# Substitutions in a minibinder against a Halostella DUF7344 protein

The target is a DUF7344 domain-containing protein from Halostella.

Target sequence: MVEQTQPFTRTHSIDTSTDVPLDDVFEALADERRRLILRRLREGDPPVSTGRLARELADDGEAAGSKRELETGLHHRDLPKLDDAGVVTYDPESKLVVDCRVEATEPYLDTAERMER

Starting binder: PSEEEEFVRELREDIRENLRRLAEAARRPGPGAAERVERFGYAVQYLLFELGQASPRDRDRAERLFTDLQEALEEGADLSPLIDRIAAFLAE

In silico complex, binder last:
Amino acid sequence: MVEQTQPFTRTHSIDTSTDVPLDDVFEALADERRRLILRRLREGDPPVSTGRLARELADDGEAAGSKRELETGLHHRDLPKLDDAGVVTYDPESKLVVDCRVEATEPYLDTAERMER
Amino acid sequence: PSEEEEFVRELREDIRENLRRLAEAARRPGPGAAERVERFGYAVQYLLFELGQASPRDRDRAERLFTDLQEALEEGADLSPLIDRIAAFLAE
């Protein structure tokens, strides 16, 4: 084995200072599916492909739908919505989630999880 | 086919598409070309890494291609020979 624990790391700023309007963050997080997606991204470090993320969501059974249905929704709806809100960086051409701003969303995700469960 | 075999097939398709976009960006000098080379080079690197993790049969070759691509991107080297090697690997 020639690989270490983080063999694929892209240098990026850890600046959590963002001008994302709070309303945009709330709108993006109002959907249970998008909250599940962010929880998975919080647990795994980007980058992550849309296909792998869909597979992880399908394997855990928390999100409704087949892997294929989840992947389609991620690509066409959910990841673009999260990207528009500044919560993730999603490249729709490469189909990679390049970055996720976990610190900006953590308090809201934790609160939503307690209230839903 | 098993879910794992289907995932590997989908990974190969994703690499092929990103490789096509990398090749297009590498041939087209001008504003934005370097940014696109970086984006699709990064994607091909990541997806090769995932392929090696998902497919033990492909691991050694995927790791060599990953390493060679990383070095070529860092050095600003001509990507054409490596793009051809990755394409040949995917055609197997």
């Amino acid at each position: 084995m020639v690989e270490q624990t983080q063999p694929f790391t892209r240098t990026h700023s850890i600046d959590t200072s963002t001008d994302v309007p709070l309303d945009d963050v709330f709108e993006a997080l109002a959907d249970e599916r998008r909250r599940l997606i962010l929880r998975r991204l919080r647990e795994g470090d980007p980058p992550v492909s849309t296909g792998r993320l869909a597979r992880e969501l399908a394997d855990d059974g928390e999100a409704a739908g087949s892997k294929r249905e989840l992947e389609t929704g991620l690509h066409h709806r959910d990841l673009p919505k999260l990207d528009d809100a500044g919560v993730v960086t999603y490249d729709p051409e490469s189909k990679l989630v390049v970055d996720c701003r976990v610190e900006a969303t953590e308090p809201y995700l934790d609160t939503a999880e307690r209230m839903e469960r | 086919p098993s879910e794992e075999e289907e995932f590997v097939r989908e990974l190969r398709e994703d690499i092929r598409e990103n490789l096509r976009r990398l090749a297009e960006a590498a041939r087209r000098p001008g504003p934005g070309a370097a940014e696109r080379v970086e984006r699709f080079g990064y994607a091909v690197q990541y997806l090769l890494f995932e392929l090696g993790q998902a497919s033990p049969r492909d691991r050694d070759r995927a790791e060599r291609l990953f390493t060679d691509l990383q070095e070529a991107l860092e050095e600003g080297a001509d990507l054409s020979p490596l793009i051809d090697r990755i394409a040949a690997f995917l055609a197997e």

All structures here are computed, and every statement about binding comes from a predicted interface rather than a measurement.

## Positions 53 and 70

Here Q53->E keeps predicted binding steady. Binder position 53, on helix 2, makes no lasting contact with the target as either glutamine or glutamate, so the added negative charge has no evident partner. The starting design remains the incumbent, the best design so far and the one on which the next mutant is built.

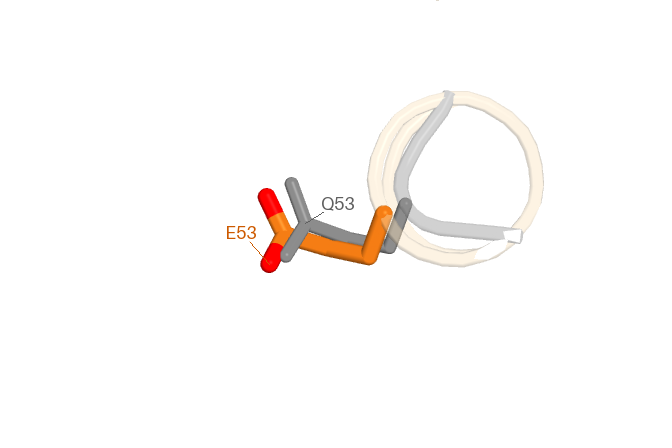
Q53->E, with no target residue near enough to draw; close-ups show the old side chain in gray, the new one in orange and target residues in blue. The close-ups each come from a single predicted structure, whose polar contacts are dashed; some don't hold up in repeat predictions, and the text doesn't count them.

The call for Q70->K is that predicted binding is flat. Neither side chain at this helix 3 position holds a contact with the target. Binder F66 loses its contact with target F8, at no apparent cost. The lysine is not kept.

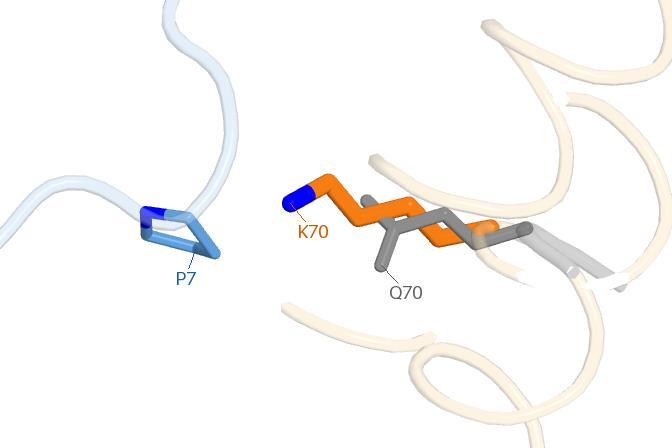
Q70->K, shown with target P7.

## Along helix 2

For the Y42->L mutant, predicted affinity stays level with the incumbent. Binder Y42 lies against target F8, P47 and L96, a nonpolar group that suits an aromatic ring. The shorter leucine keeps none of these contacts, and the salt bridge from binder E50 to target R52 also disappears. The level result suggests that the ring contributes less than its contacts imply. Y42 stays.

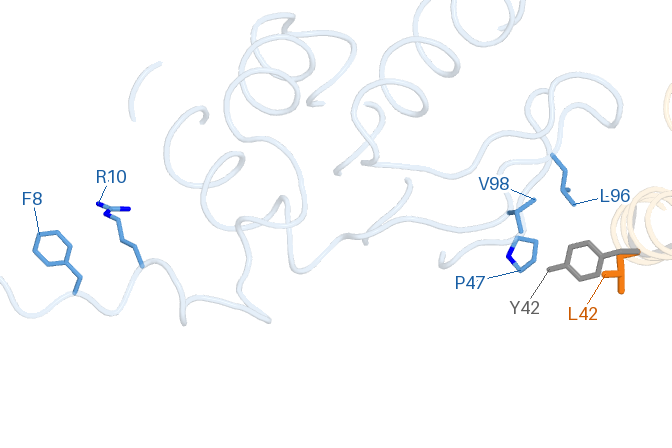
Y42->L, with target F8, R10, P47, L96 and V98.

E38->K is a predicted loss for binding. Neither residue has a stable target contact. Elsewhere, binder Y42 lets go of target P47 and L96, and binder E3 is no longer close to the like-charged target D59. Since Y42->L gives up the same packing without penalty, the contacts do not explain this result well. The charge reversal may be felt at longer range, perhaps by target R10. E38 is retained.

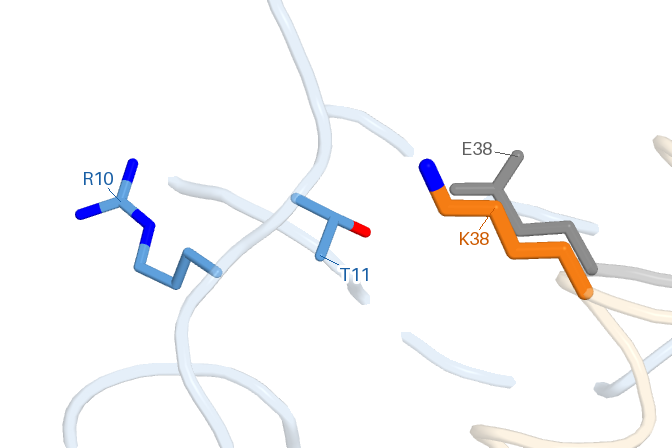
E38->K, with target R10 and T11.

Mutant A43->I shows a large loss in computed affinity. Binder A43 only grazes target S94 and L96, and with isoleucine the complex cannot be modelled with confidence. A light contact need not mean spare room: the methyl group probably sits where the two surfaces come close, and a branched side chain would hold them apart. The mutant is dropped.

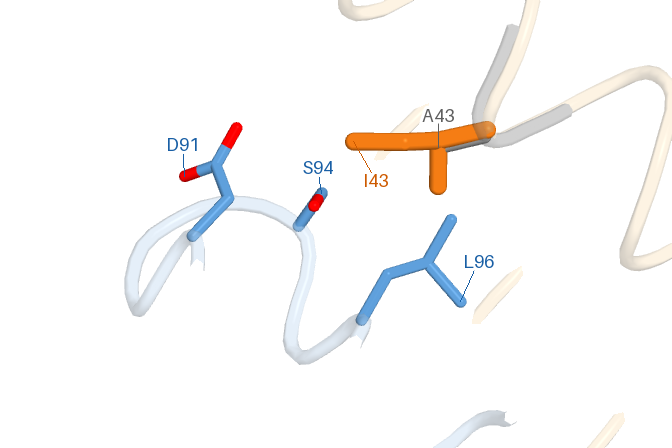
A43->I laid onto the earlier design's pose, with target D91, S94 and L96.

The E50->W substitution severely compromises predicted affinity. Binder E50 rests against target R52 and forms a salt bridge with it, whereas the tryptophan mutant has no reliable docked arrangement. An indole ring can stack on arginine in principle, but here it removes a complementary charge and adds considerable bulk. Either change could be responsible. E50 stays.

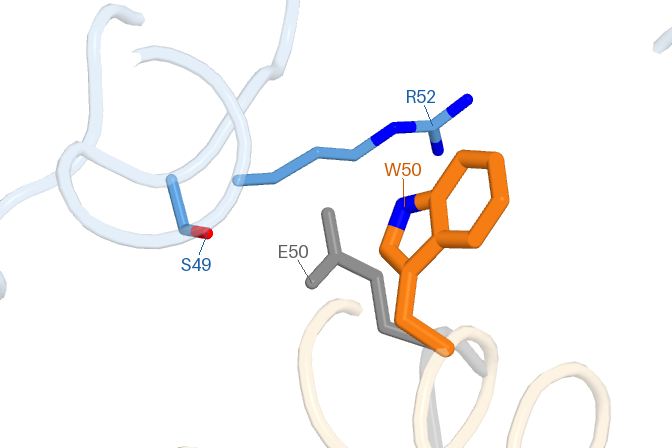
E50->W laid onto the earlier design's pose, with target S49 and R52.

## Helix 1 and the target's basic residues

Here F7->I raises predicted binding. Binder F7 lies across target R52 and R55, while isoleucine touches only R55. Arginine has a hydrocarbon stretch below its charged tip, and a compact aliphatic side chain may fit that surface more comfortably than a phenyl ring. Contacts from binder Y42 and F66 to target F8, and from binder F49 to target P7, also vanish, so this stretch near the target's N-terminus seems dispensable. The I7 mutant becomes the incumbent.

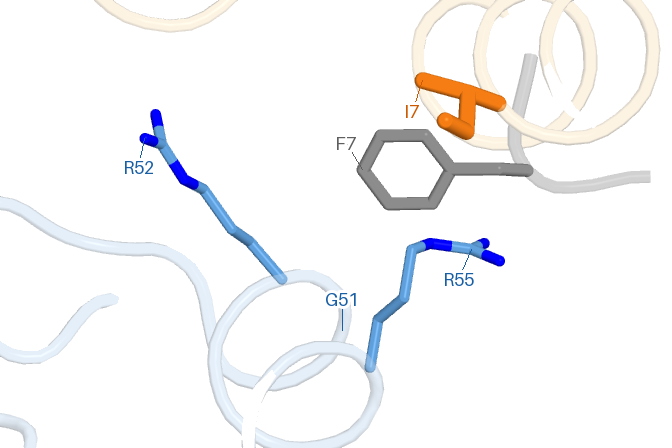
F7->I, with target G51, R52 and R55.

For E10->R, the call is that predicted binding is down. In the incumbent, binder E10 forms salt bridges with target R55 and K67. Arginine pairs with target E71 instead, but also comes close to the positive target R68, and the binder shifts on the target. Binder E3 picks up a salt bridge to target K67, while binder E50 trades its bridge to target R52 for a hydrogen bond to target S49. On this background the new pairings apparently do not repay those lost. E10 is kept.

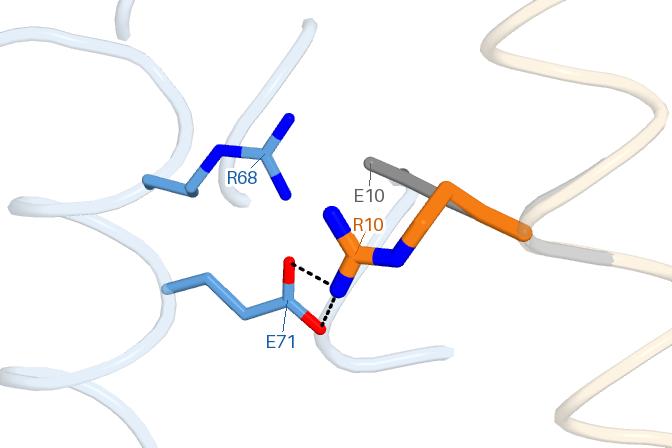
E10->R, with the old binder laid onto the new pose and target R68 and E71 drawn.

## Positions 50, 7 and 43

For the E50->H mutant, predicted affinity falls far below the incumbent's. The salt bridge from binder E50 to target R52 has no replacement, and no trustworthy pose emerges. Histidine is much smaller than tryptophan and mostly uncharged at neutral pH, which points toward the missing carboxylate as the shared problem. It is not carried forward.

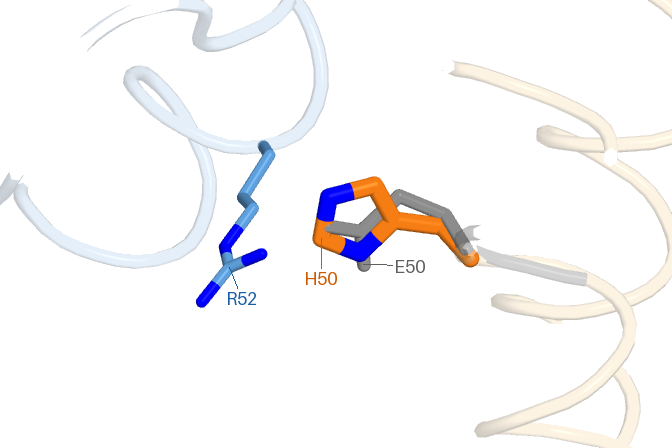
E50->H laid onto the earlier design's pose, with target R52.

I7->R is a large predicted loss for binding. Like isoleucine, the new arginine lies against target R55, but it brings a positive charge close to both R55 and target R52. Binder E3 is no longer near target D59, a relief that evidently does not compensate. Repulsion is the likely cause, since both uncharged side chains tried here fare much better. I7 stays.

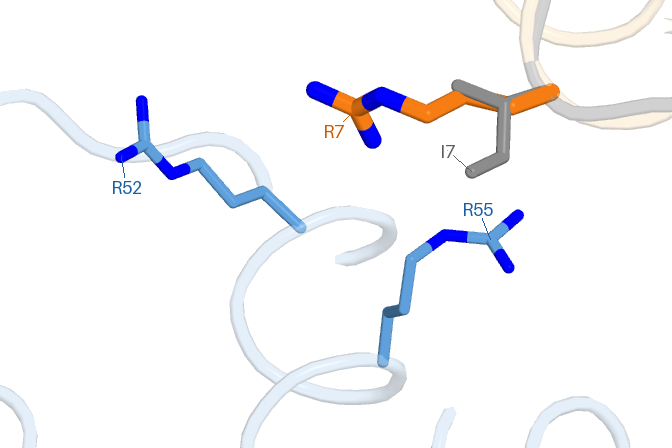
I7->R, with the old binder laid onto the new pose and target R52 and R55 drawn.

Mutant A43->E shows a steep drop in computed affinity. The faint contact of binder A43 with target S94 and L96 gives way to a complex that cannot be placed with confidence. Glutamate could be repelled by the nearby target D91, but the nonpolar isoleucine also does very poorly, so lack of space is the simpler inference. Alanine is retained.

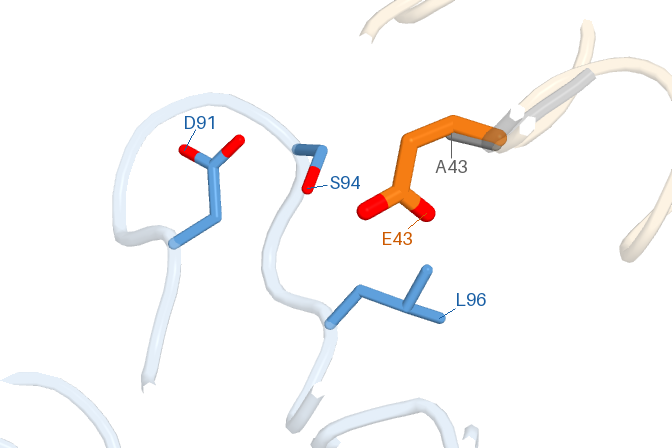
A43->E laid onto the earlier design's pose, with target D91, S94 and L96.

The E50->I substitution sharply compromises predicted affinity. Isoleucine can offer target R52 neither the charge nor the hydrogen bonding of the binder's glutamate, and the modelled pose is again uncertain. The aliphatic group that suits position 7, beside the same pair of target arginines, is apparently no substitute for an acid at position 50. The incumbent is unchanged.

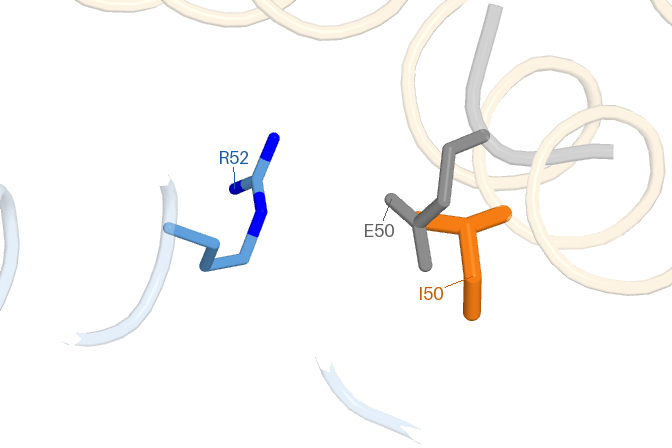
E50->I, with target R52.

## Around target P47 and S49

Here Y46->V raises predicted binding. Binder Y46, on helix 2, contacts target P47, V48 and L96. Valine keeps P47 and L96 and gives up V48. One helical turn away, binder E50 now settles against target S49 and hydrogen-bonds to both its side chain and its backbone. E50 loses its salt bridge to target R52, though it still touches that residue.

A plausible reading is that valine covers the nonpolar patch well enough, while removing the large ring lets the helix sit closer to the target's loop. The mutant, carrying both I7 and V46, becomes the incumbent.

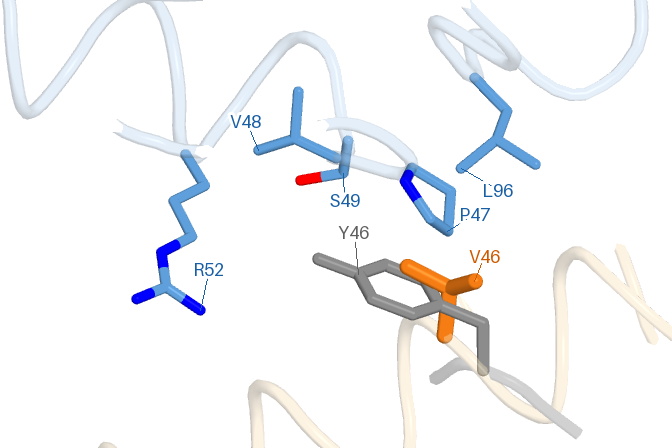
Y46->V, with target P47, V48, S49, R52 and L96.

## Positions 10, 50 and 40

With V46 in place, the call for E10->R is that predicted binding is flat. Binder E10 now bridges only to target K67. Arginine again pairs with target E71 and sits near target R68, while binder E3 takes over the bridge to K67. The same substitution is a predicted loss on the Y46 background, where E10 also engages target R55 and the pose moves. There may simply be less to lose now, which shows how an outcome can depend on the rest of the design. E10 remains.

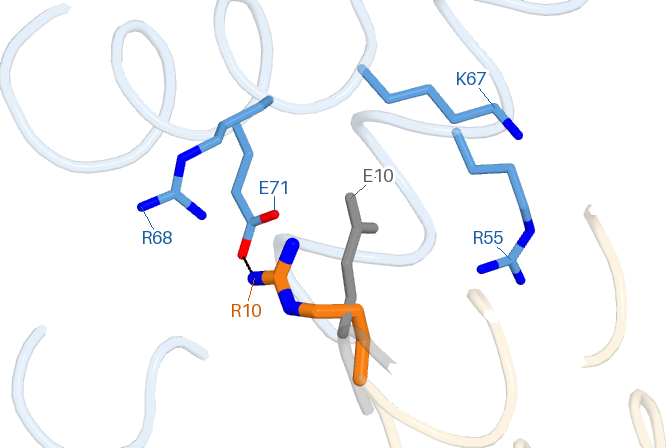
E10->R, with target R55, K67, R68 and E71.

For the E50->Q mutant, predicted affinity falls steeply. Binder E50 hydrogen-bonds to target S49 and lies against S49 and R52. Glutamine keeps none of this and instead hydrogen-bonds to the backbone of target P47, while binder R39 gains packing against target D91.

Glutamine nearly matches glutamate in size and shape, so this mutant is the clearest test of the charge. The carboxylate appears to matter even without a formal salt bridge, probably as a strong hydrogen-bond acceptor in a positive neighborhood. That reading also fits the tryptophan, histidine and isoleucine results. E50 is kept.

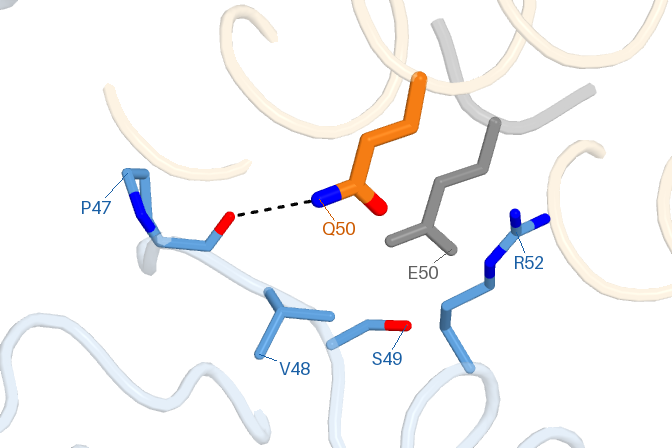
E50->Q, with target P47, V48, S49 and R52.

F40->L is predicted to be binding-neutral. Binder F40, on helix 2, covers target loop residues E93 and S94, and leucine reaches only E93. Binder R21 and R39 gain packing against target E93 and D91, respectively, while binder E50 loses its packing against target S49. These small exchanges seem to balance, suggesting that an aromatic ring is optional here. The incumbent keeps F40.

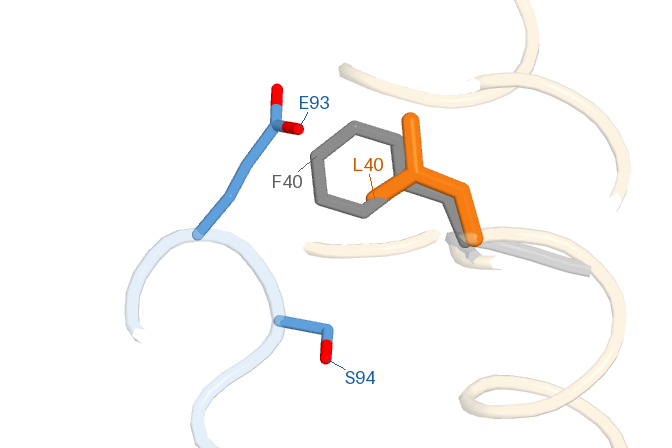
F40->L, with the old binder laid onto the new pose and target E93 and S94 drawn.

## What this target wants from a binder

The best design carries F7->I and Y46->V. Its interface is modelled with confidence, and its predicted binding is far better than that of the start.

Final binder: PSEEEEIVRELREDIRENLRRLAEAARRPGPGAAERVERFGYAVQVLLFELGQASPRDRDRAERLFTDLQEALEEGADLSPLIDRIAAFLAE

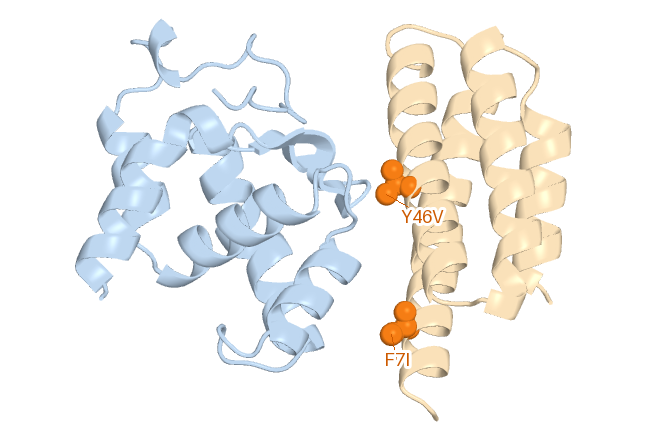
The whole final complex, with the target in pale blue, the binder in pale orange and the side chains changed from the start as orange spheres.

The predictions favor an interface built on binder helices 1 and 2, with compact nonpolar side chains at two sites: isoleucine at position 7 against target R55, and valine at position 46 against target P47 and L96. Both outperform the aromatic residues they replace despite touching less of the target. The predictions also favor alanine at position 43, close to target S94 and L96, and glutamate at position 50, beside target S49 and R52.

Binder N18, R21 and R39 hold the target's D91 to S94 segment through a hydrogen bond and salt bridges, although no mutant tests them. Binder E10 pairs with target K67, and arginine there is at best neutral. Positions 40 and 42 tolerate leucine, and positions 53 and 70 are indifferent to the substitutions tried.

The changes to avoid, according to the predictions, are a larger side chain at position 43, loss of the carboxylate at position 50, a positive charge at position 7 and, less severely, lysine at position 38.